Biochemist: The target is a flavodoxin-like domain-containing protein from Candidatus Paceibacterota, with this sequence: MTVSIIYATYSNSTTMASEVLKQALEAAGHAVSMSMAYEATPEMLKPADLVVLASPSWDFNDEEGQPHEDFFAFFEKMPKDVFSGKNCALLGLGDKNYNKFCGAVDVLRNQLEEFGSKITSEPLRLDQYYLNEAQCVEEIKSWAGEIVK

The starting minibinder is: MKKKLSKEERKKYAKKIKKALDKAEKEAGISPEIVDRAYKGFRGSEDLILLLFQMDKEELIEKLDRAFGPGFGEAFYKAYFSQ

Here is the predicted structure of the unmutated complex.
């Protein structure tokens, strides 16, 4: 299967989590690409069998649980037909000290559903990546098997 | 055990962190782009505030260097813990 991981990050933990996911999927024989959301193009996404969106959550405009700001521009520039019927999965990095743990996942899910995407796997929500790196890595490896059926 | 911080406590630490980031920019030459990303990272799900409480000096510097690049961890540590 061809998998495209689209991510955005402030402190690199989403990058690291995406790299673990990429390596796990490649070890299972899949072709995987990673692109930052601001660099992603329709031509990168059209051939993918699965698109993974990976985002931290942060406090933006007095609202907890917002995705990285690059994802707003990402959905503005992407034609709806790229996502209509596309299989997608969601990877969130968060902190359970916030009321809206990994709320970015919920925002991105709503956007993908509005565009007509298929989200067939439970989103993965990682708690405090830098403090829980070993546990997060194991969760990512297990989840990699789930998103590819 | 992981420490849980209230929203009010996070705001208080964010202010102290901002001062440290500004000092690191001025005194160690950390770029404004990195300062902005770090401030956002300390406020979100890539939230690094708890690292300040749960890691020794060497581990904290290593994690901050992974997050923001070589030299950042030492510069931030000096600025934050010299207050």
């Amino acid at each position: 299967m061809t998998v495209s991981i689209i991510y955005a990050t402030y402190s690199n933990s989403t990058t690291m989590a995406s790299e673990v996911l990429k390596q796990a999927l490649e070890a299972a024989g899949h072709a995987v690409s990673m692109s930052m959301a601001y660099e992603a193009t329709p031509e990168m996404l059209k051939p993918a069998d699965l698109v993974v969106l990976a985002s931290p959550s942060w406090d933006f405009n007095d609202e907890e649980g917002q995705p990285h700001e690059d994802f707003f521009a990402f959905f503005e520039k992407m034609p709806k037909d790229v996502f209509s019927g596309k299989n997608c999965a969601l990877l969130g990095l968060g902190d359970k000290n916030y009321n809206k743990f990994c709320g970015a996942v919920d925002v991105l899910r709503n956007q993908l559903e509005e565009f007509g995407s298929k989200i067939t796997s439970e989103p993965l929500r990682l708690d405090q990546y830098y403090l829980n790196e070993a546990q997060c890595v194991e969760e990512i490896k297990s989840w990699a098997g789930e998103i590819v059926k | 055990m992981k420490k849980k911080l209230s929203k009010e406590e996070r705001k208080k630490y964010a202010k102290k962190i901002k001062k440290a980031l500004d000092k690191a920019e001025k005194e160690a030459g950390i770029s404004p782009e990195i300062v902005d990303r770090a401030y956002k990272g300390f406020r979100g799900s890539e939230d690094l505030i708890l690292l300040l409480f749960q890691m020794d000096k060497e581990e904290l510097i290593e994690k901050l260097d992974r997050a923001f690049g070589p030299g950042f961890g030492e510069a931030f540590y000096k600025a934050y813990f010299s207050q």

Structural biologist: The structures and binding effects, however plausible, are computed rather than measured.

Biochemist: The first swap is R37E, in the binder's helix 2. Is it predicted to sacrifice binding strength?

Structural biologist: The starting design, our parent for now, has no reliable pose, so R37 has no contacts to name. Yes, predicted strength is sacrificed. The variant doesn't settle either, which leaves the cost of reversing this charge unexplained.

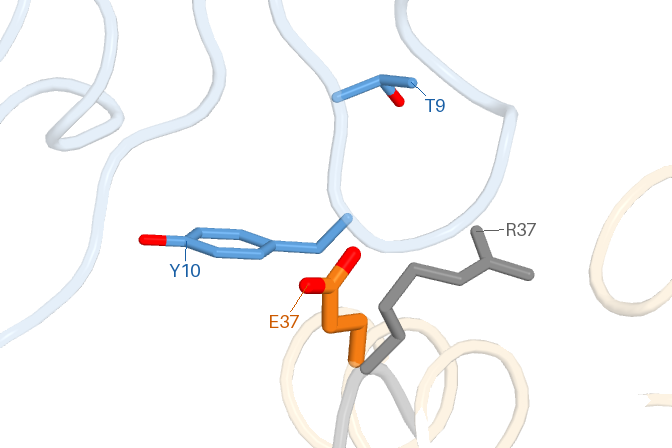
R37E near target T9 and Y10, with the old side chain gray, the new one orange and target residues blue. Only one of the repeated predictions is pictured each time, with dashes for its possible hydrogen bonds; a bond that most other predictions lack is treated as absent in the text.

Biochemist: Is R37L with A67K, in helix 4, predicted to strengthen or weaken binding?

Structural biologist: Neither old residue has a known partner. The pair is predicted to weaken it. The placement stays uncertain, and I can't separate losing one positive charge from adding another.

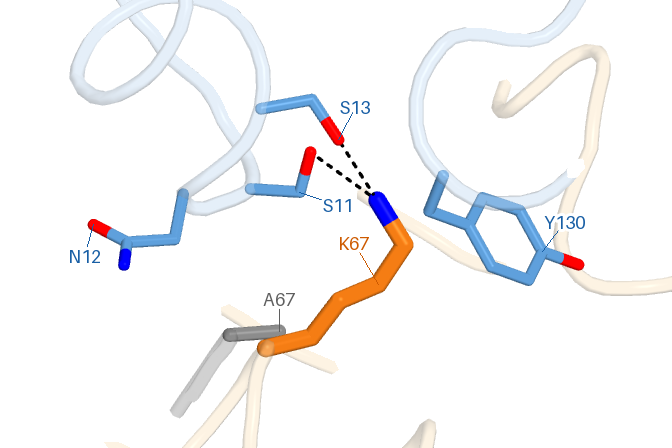
A67K near target S11, N12, S13 and Y130.

Biochemist: Is G41S, in helix 2, a predicted improvement over the parent?

Structural biologist: The glycine has no established contacts. No, the prediction is on par. The serine grazes the target's Y10 and S11, apparently too lightly to matter.

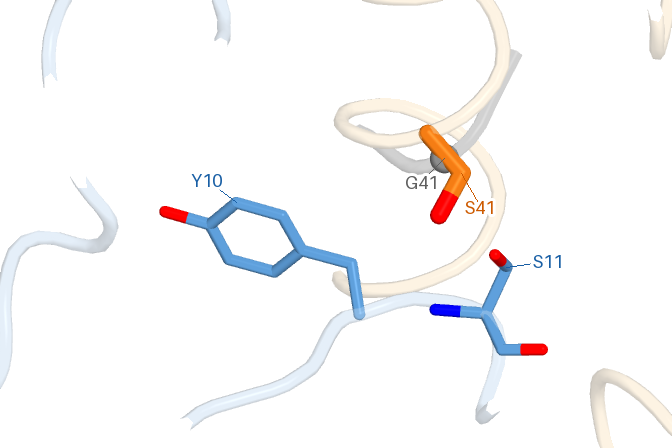
G41S beside target Y10 and S11.

Biochemist: Is the binder predicted to bind better or worse after K4A, in a loop, and E46A, in helix 3?

Structural biologist: Both old residues lack defined partners. Neither; predicted binding is similar. A4 brushes the target's N97, while A46 rests against its Y98 and hydrogen-bonds through the backbone to its D95. The parent stays.

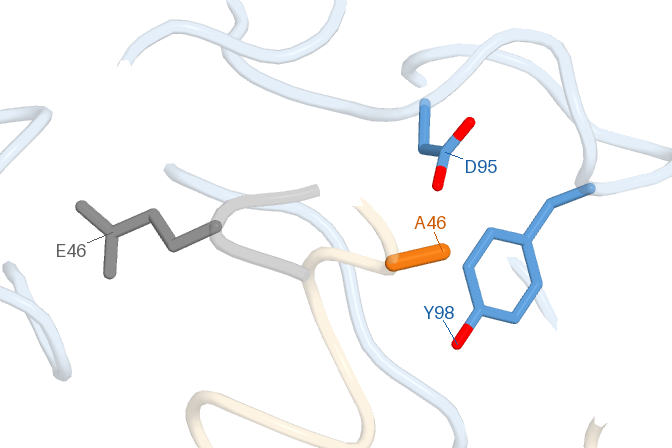
E46A with target D95 and Y98, the old binder overlaid on the new pose.

Biochemist: Claim: L51H in helix 3 with R66H in helix 4 is predicted to make a better binder. Agree or disagree?

Structural biologist: I can't assign contacts to the leucine or arginine. Disagree; it's predicted to bind worse. No dependable pose emerges to show whether either histidine is responsible.

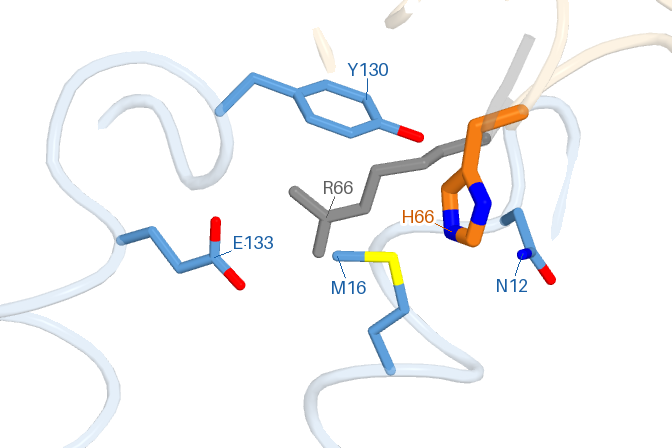
R66H near target N12, M16, Y130 and E133.

Biochemist: Do S45Q and D47A, in a loop and the adjoining helix 3, give better predicted affinity?

Structural biologist: Again, the old contacts are unknown. No, poorer predicted affinity. The binder remains unsettled, so there is no structural explanation.

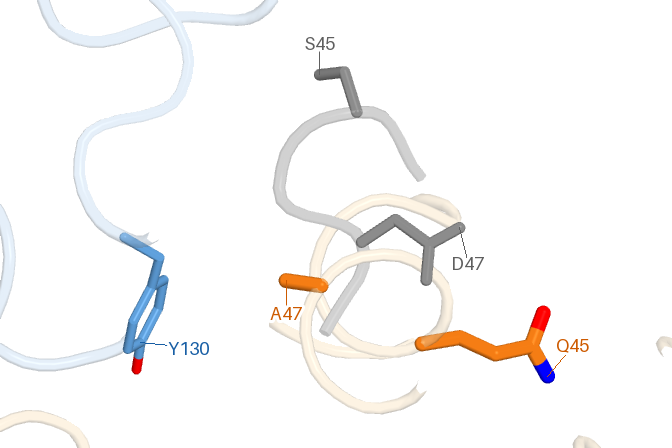
S45Q and D47A near target Y130, the old binder overlaid on the new pose.

Biochemist: Does R66K alone sacrifice predicted binding strength?

Structural biologist: R66 has no defined partner in the parent. No, predicted strength is preserved. K66 forms a salt bridge with the target's E133 and a backbone hydrogen bond to its N12. Keeping the positive charge plausibly makes the swap neutral, and we retain arginine.

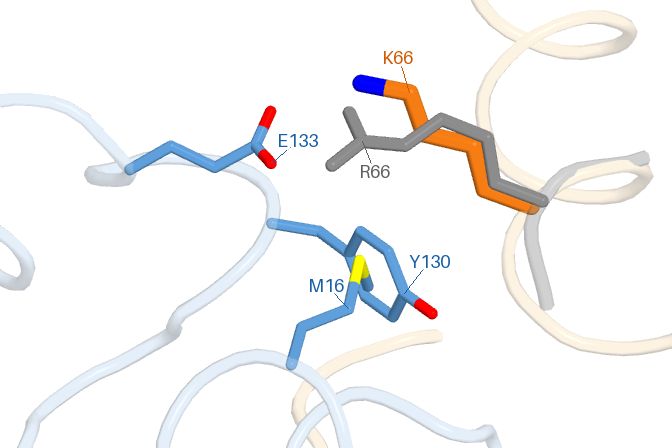
R66K with target M16, Y130 and E133.

Biochemist: Is E46D predicted to strengthen or weaken binding?

Structural biologist: E46 has no assignable contacts. The swap is predicted to strengthen it, and this becomes the parent. D46 hydrogen-bonds to the target's Y98, lies against its D95 and makes a backbone hydrogen bond there. Two negative charges sit close together, but the shorter acid may reach the tyrosine well enough to compensate.

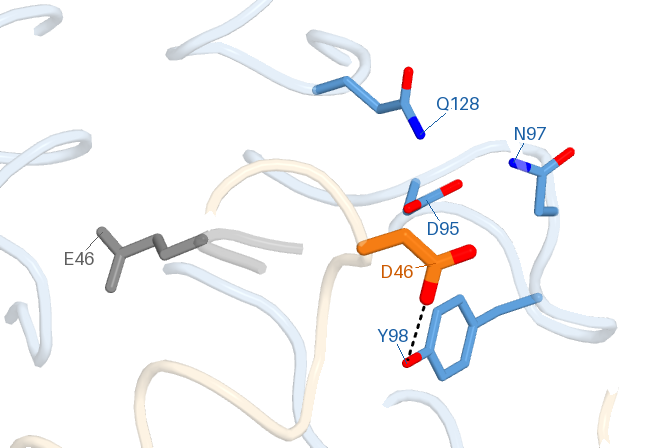
E46D with target D95, N97, Y98 and Q128, the old binder overlaid on the new pose.

Biochemist: Is K2V with D47M a predicted improvement over this parent?

Structural biologist: K2, in a loop, has no lasting contact. D47 lies against the target's Q128, Y130 and L131 and hydrogen-bonds to the backbone of Y129 and Y130. No, the prediction is a large step backward, and the pose becomes unreliable. Methionine can't make those side-chain bonds, but with two swaps I can't blame it.

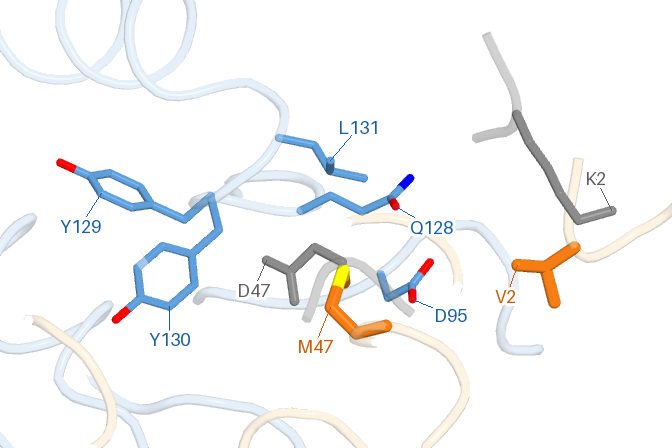
D47M and K2V, with target D95, Q128, Y129, Y130 and L131.

Biochemist: Is it expected to bind better or worse after A28E and R43K?

Structural biologist: A28, in helix 1, has no steady contact, and loop residue R43 makes a backbone-to-backbone hydrogen bond with the target's D59. Better, by prediction, so both carry forward. E28 stays off the interface, and K43 only skims the target's D59 and Y98. The contacts don't explain the gain.

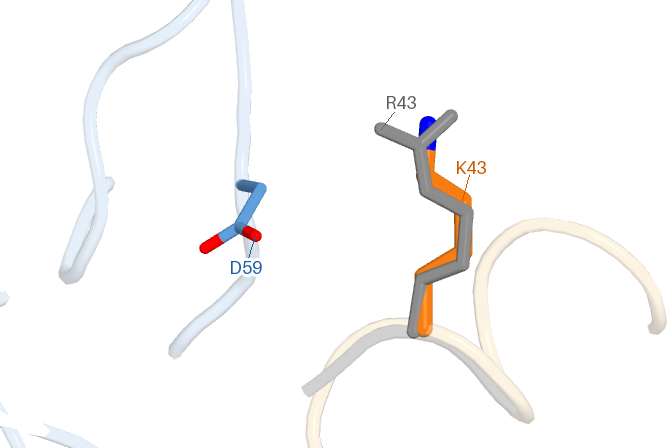
R43K beside target D59.

Biochemist: Claim: L50Y with M55F is predicted to beat the parent. Agree or disagree?

Structural biologist: L50, in helix 3, rests on the target's L131, while loop residue M55 touches nothing consistently. Disagree; modelled binding is worse. Y50 meets the target's N97, and F55 takes over L131. The binder's K43 and S45 gain backbone bonds, but S45 and D46 lose their hydrogen bonds to target D95. The aromatic rings may push the binder into a poorer fit.

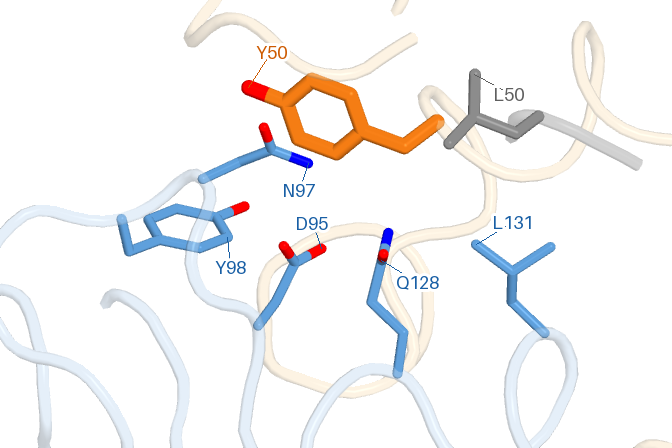
L50Y with target D95, N97, Y98, Q128 and L131.

Biochemist: Does D47M, now with F53L, give better computed affinity than the parent has?

Structural biologist: D47 still contacts the target's Q128, Y130 and L131 and bonds to the backbone of Y129 and Y130. F53, also in helix 3, has no steady contact. Yes, better predicted affinity, and we keep both. M47 spreads across the target's Q128, Y129, Y130 and L131, while L53 stays out of contact. The binder's L51 gains Y130 and L131 as its L48 leaves Y130.

A flexible, nonpolar side chain plausibly suits this aromatic and leucine patch. Yet D47M fared badly with K2V in an earlier parent, so context matters and methionine can't take sole credit.

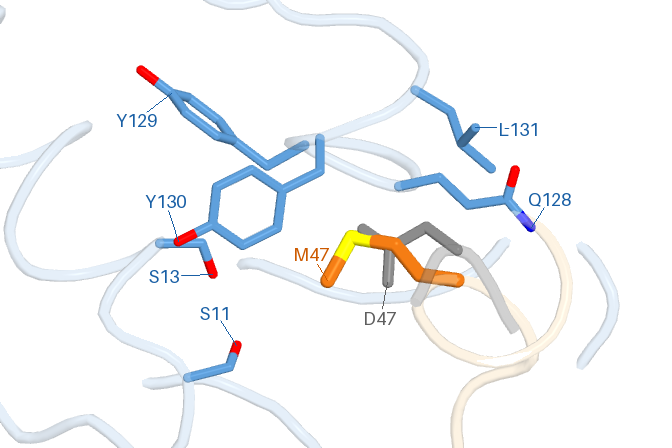
D47M with target S11, S13, Q128, Y129, Y130 and L131.

Biochemist: Do S45L and D46E together sacrifice modelled binding strength?

Structural biologist: S45 hydrogen-bonds to the target's D95. D46 bonds to D95 through the backbone, and both bonds to and leans on target Y98. Yes, a great deal of predicted strength goes, along with any reliable pose. Leucine lacks serine's hydroxyl, and glutamate undoes an earlier gain, so either could contribute.

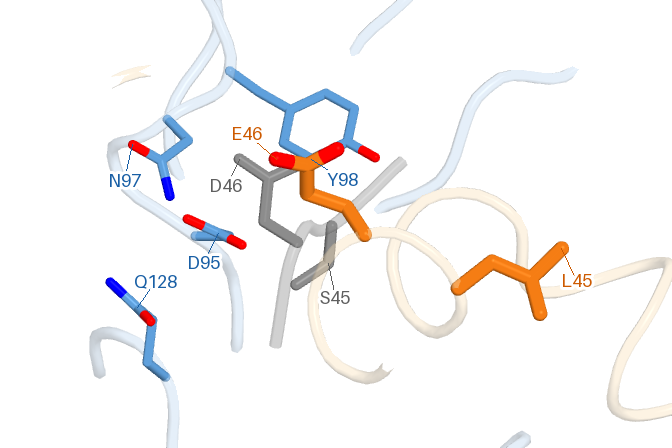
D46E and S45L with target D95, N97, Y98 and Q128.

Biochemist: Is G41V predicted to strengthen or weaken binding?

Structural biologist: In this parent, G41 just grazes the target's Y10. The swap is predicted to weaken it greatly. Valine presses on target Y10 and S11. New polar contacts appear elsewhere, but the binder's K4 loses target N97 and its R10 loses Y98. Serine was tolerated in the starting design, so valine's branched bulk may be what displaces the binder.

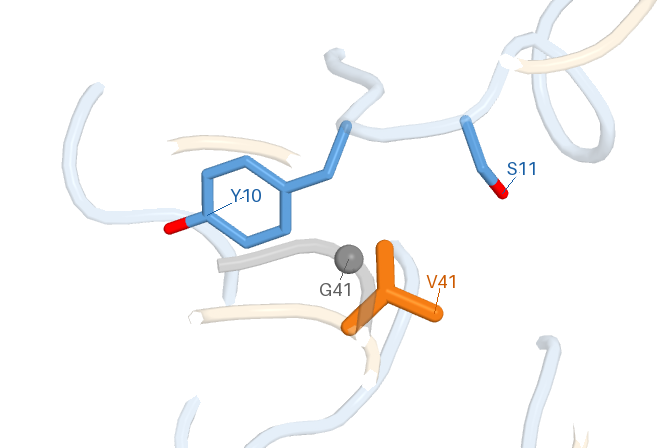
G41V beside target Y10 and S11.

Biochemist: Is A67N expected to be an improvement over the parent?

Structural biologist: A67 nestles against the target's S11 and Y130. No, it's a big predicted step backward, with no trustworthy pose. The space probably suits a small side chain, which would also fit the earlier decline when lysine came in with R37L.

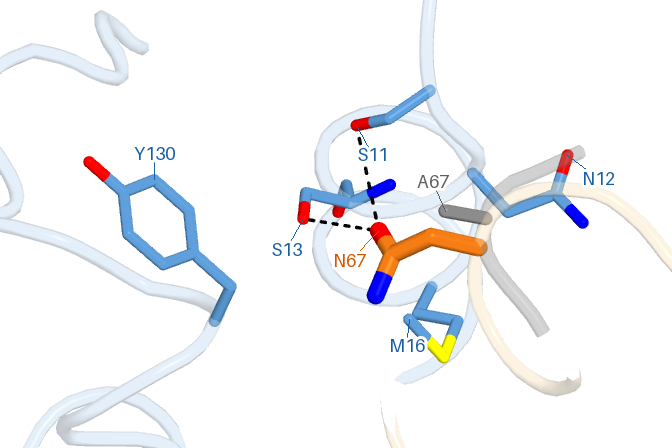
A67N with target S11, N12, S13, M16 and Y130.

Biochemist: Is the binder predicted to bind better or worse after K4R?

Structural biologist: K4 rests against the target's N97. Much worse, according to the prediction. R4 forms salt bridges with target D59 and E64 and lies on Y98. Meanwhile the binder's R10 loses Y98, and its S45 loses the bond to D95. Arginine may draw the binder into a different arrangement, whose new contacts don't repay those lost.

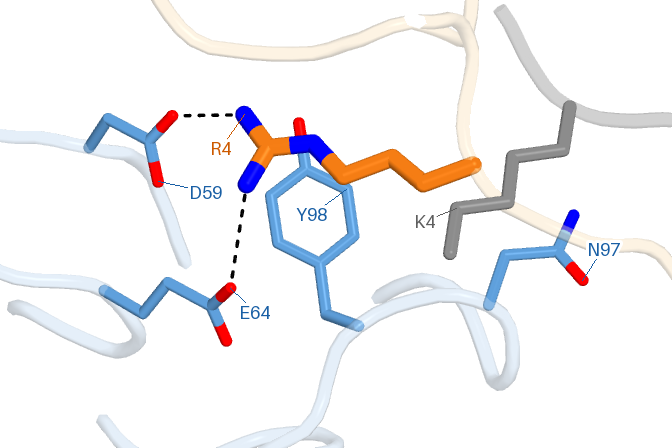
K4R with target D59, E64, N97 and Y98, the old binder overlaid on the new pose.

Biochemist: Claim: R37L with F68L is predicted to make a better binder. Agree or disagree?

Structural biologist: R37 lies along the target's Y10 and hydrogen-bonds to its backbone. F68, in helix 4, sits against target S11. Disagree; it's predicted to bind far worse, and its placement is uncertain. Leucine can't supply arginine's hydrogen bond, and nor could the glutamate tried earlier, though losing the phenylalanine ring may also matter.

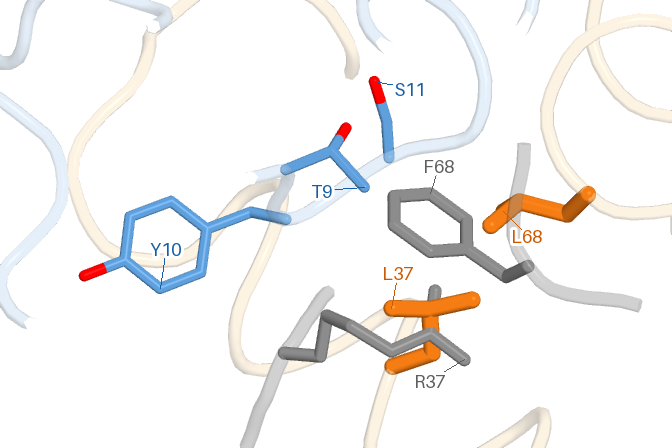
R37L and F68L with target T9, Y10 and S11.

Biochemist: Do R10L and D46H give better predicted affinity than the parent has?

Structural biologist: The binder's R10, in helix 1, and D46 each hydrogen-bond to and lean on the target's Y98, and D46 also has its backbone bond to D95. No, far poorer predicted affinity. L10 makes no lasting contact, and H46 touches target D95, N97 and Y98 without those bonds. The binder's S45 loses D95 too. Despite new bonds elsewhere, disrupting this polar network is the likely cost, though I can't divide it between the swaps.

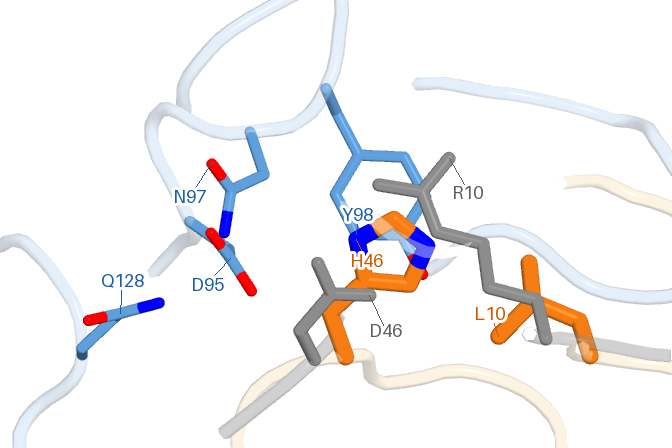
D46H and R10L with target D95, N97, Y98 and Q128.

Biochemist: Which design comes out best overall?

Structural biologist: The one carrying A28E, R43K, E46D, D47M and F53L. It has a confidently modelled interface and is predicted to bind far better than the start: MKKKLSKEERKKYAKKIKKALDKAEKEEGISPEIVDRAYKGFKGSDMLILLLLQMDKEELIEKLDRAFGPGFGEAFYKAYFSQ

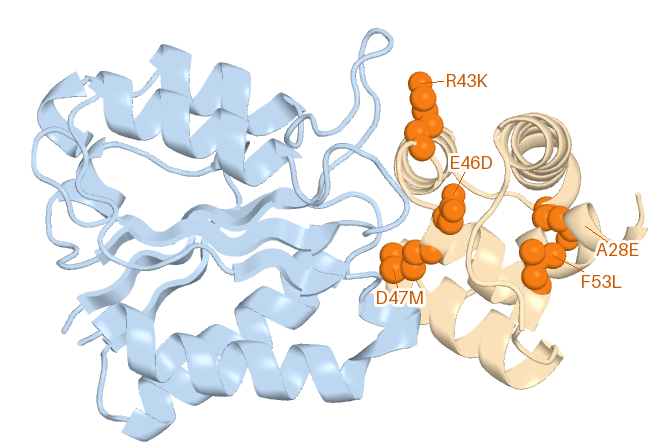
The final complex, with the target pale blue, the binder pale orange and the side chains that differ from the start as orange spheres.

Biochemist: What does this target want from a binder?

Structural biologist: Around the target's D95, N97 and Y98, the predictions favor precisely placed polar groups: binder S45 for D95, and D46 and R10 for Y98, with K4 and the backbone of K3 meeting N97. The short acid at 46 is the only gain isolated by a single swap.

Against the target's Q128 to L131 stretch, they favor nonpolar side chains, namely the binder's M47, L50 and L51, with the methionine supported only alongside F53L.

Around the target's Y10 and S11, they favor arginine at binder position 37, little bulk at 41 and 67, and keeping F68. The binder's K40 lies against target Y10 and W58 and forms a salt bridge with E69. A positive side chain at binder position 66 suits target E133, with arginine also touching M16.

They argue against valine at 41, asparagine at 67, glutamate at 37 and arginine at 4, and, less cleanly, against aromatic rings at 50 and 55 together. Above all, avoid trading away the bonds to the target's D95 and Y98: new contacts elsewhere, even salt bridges, don't make up for them in these predictions.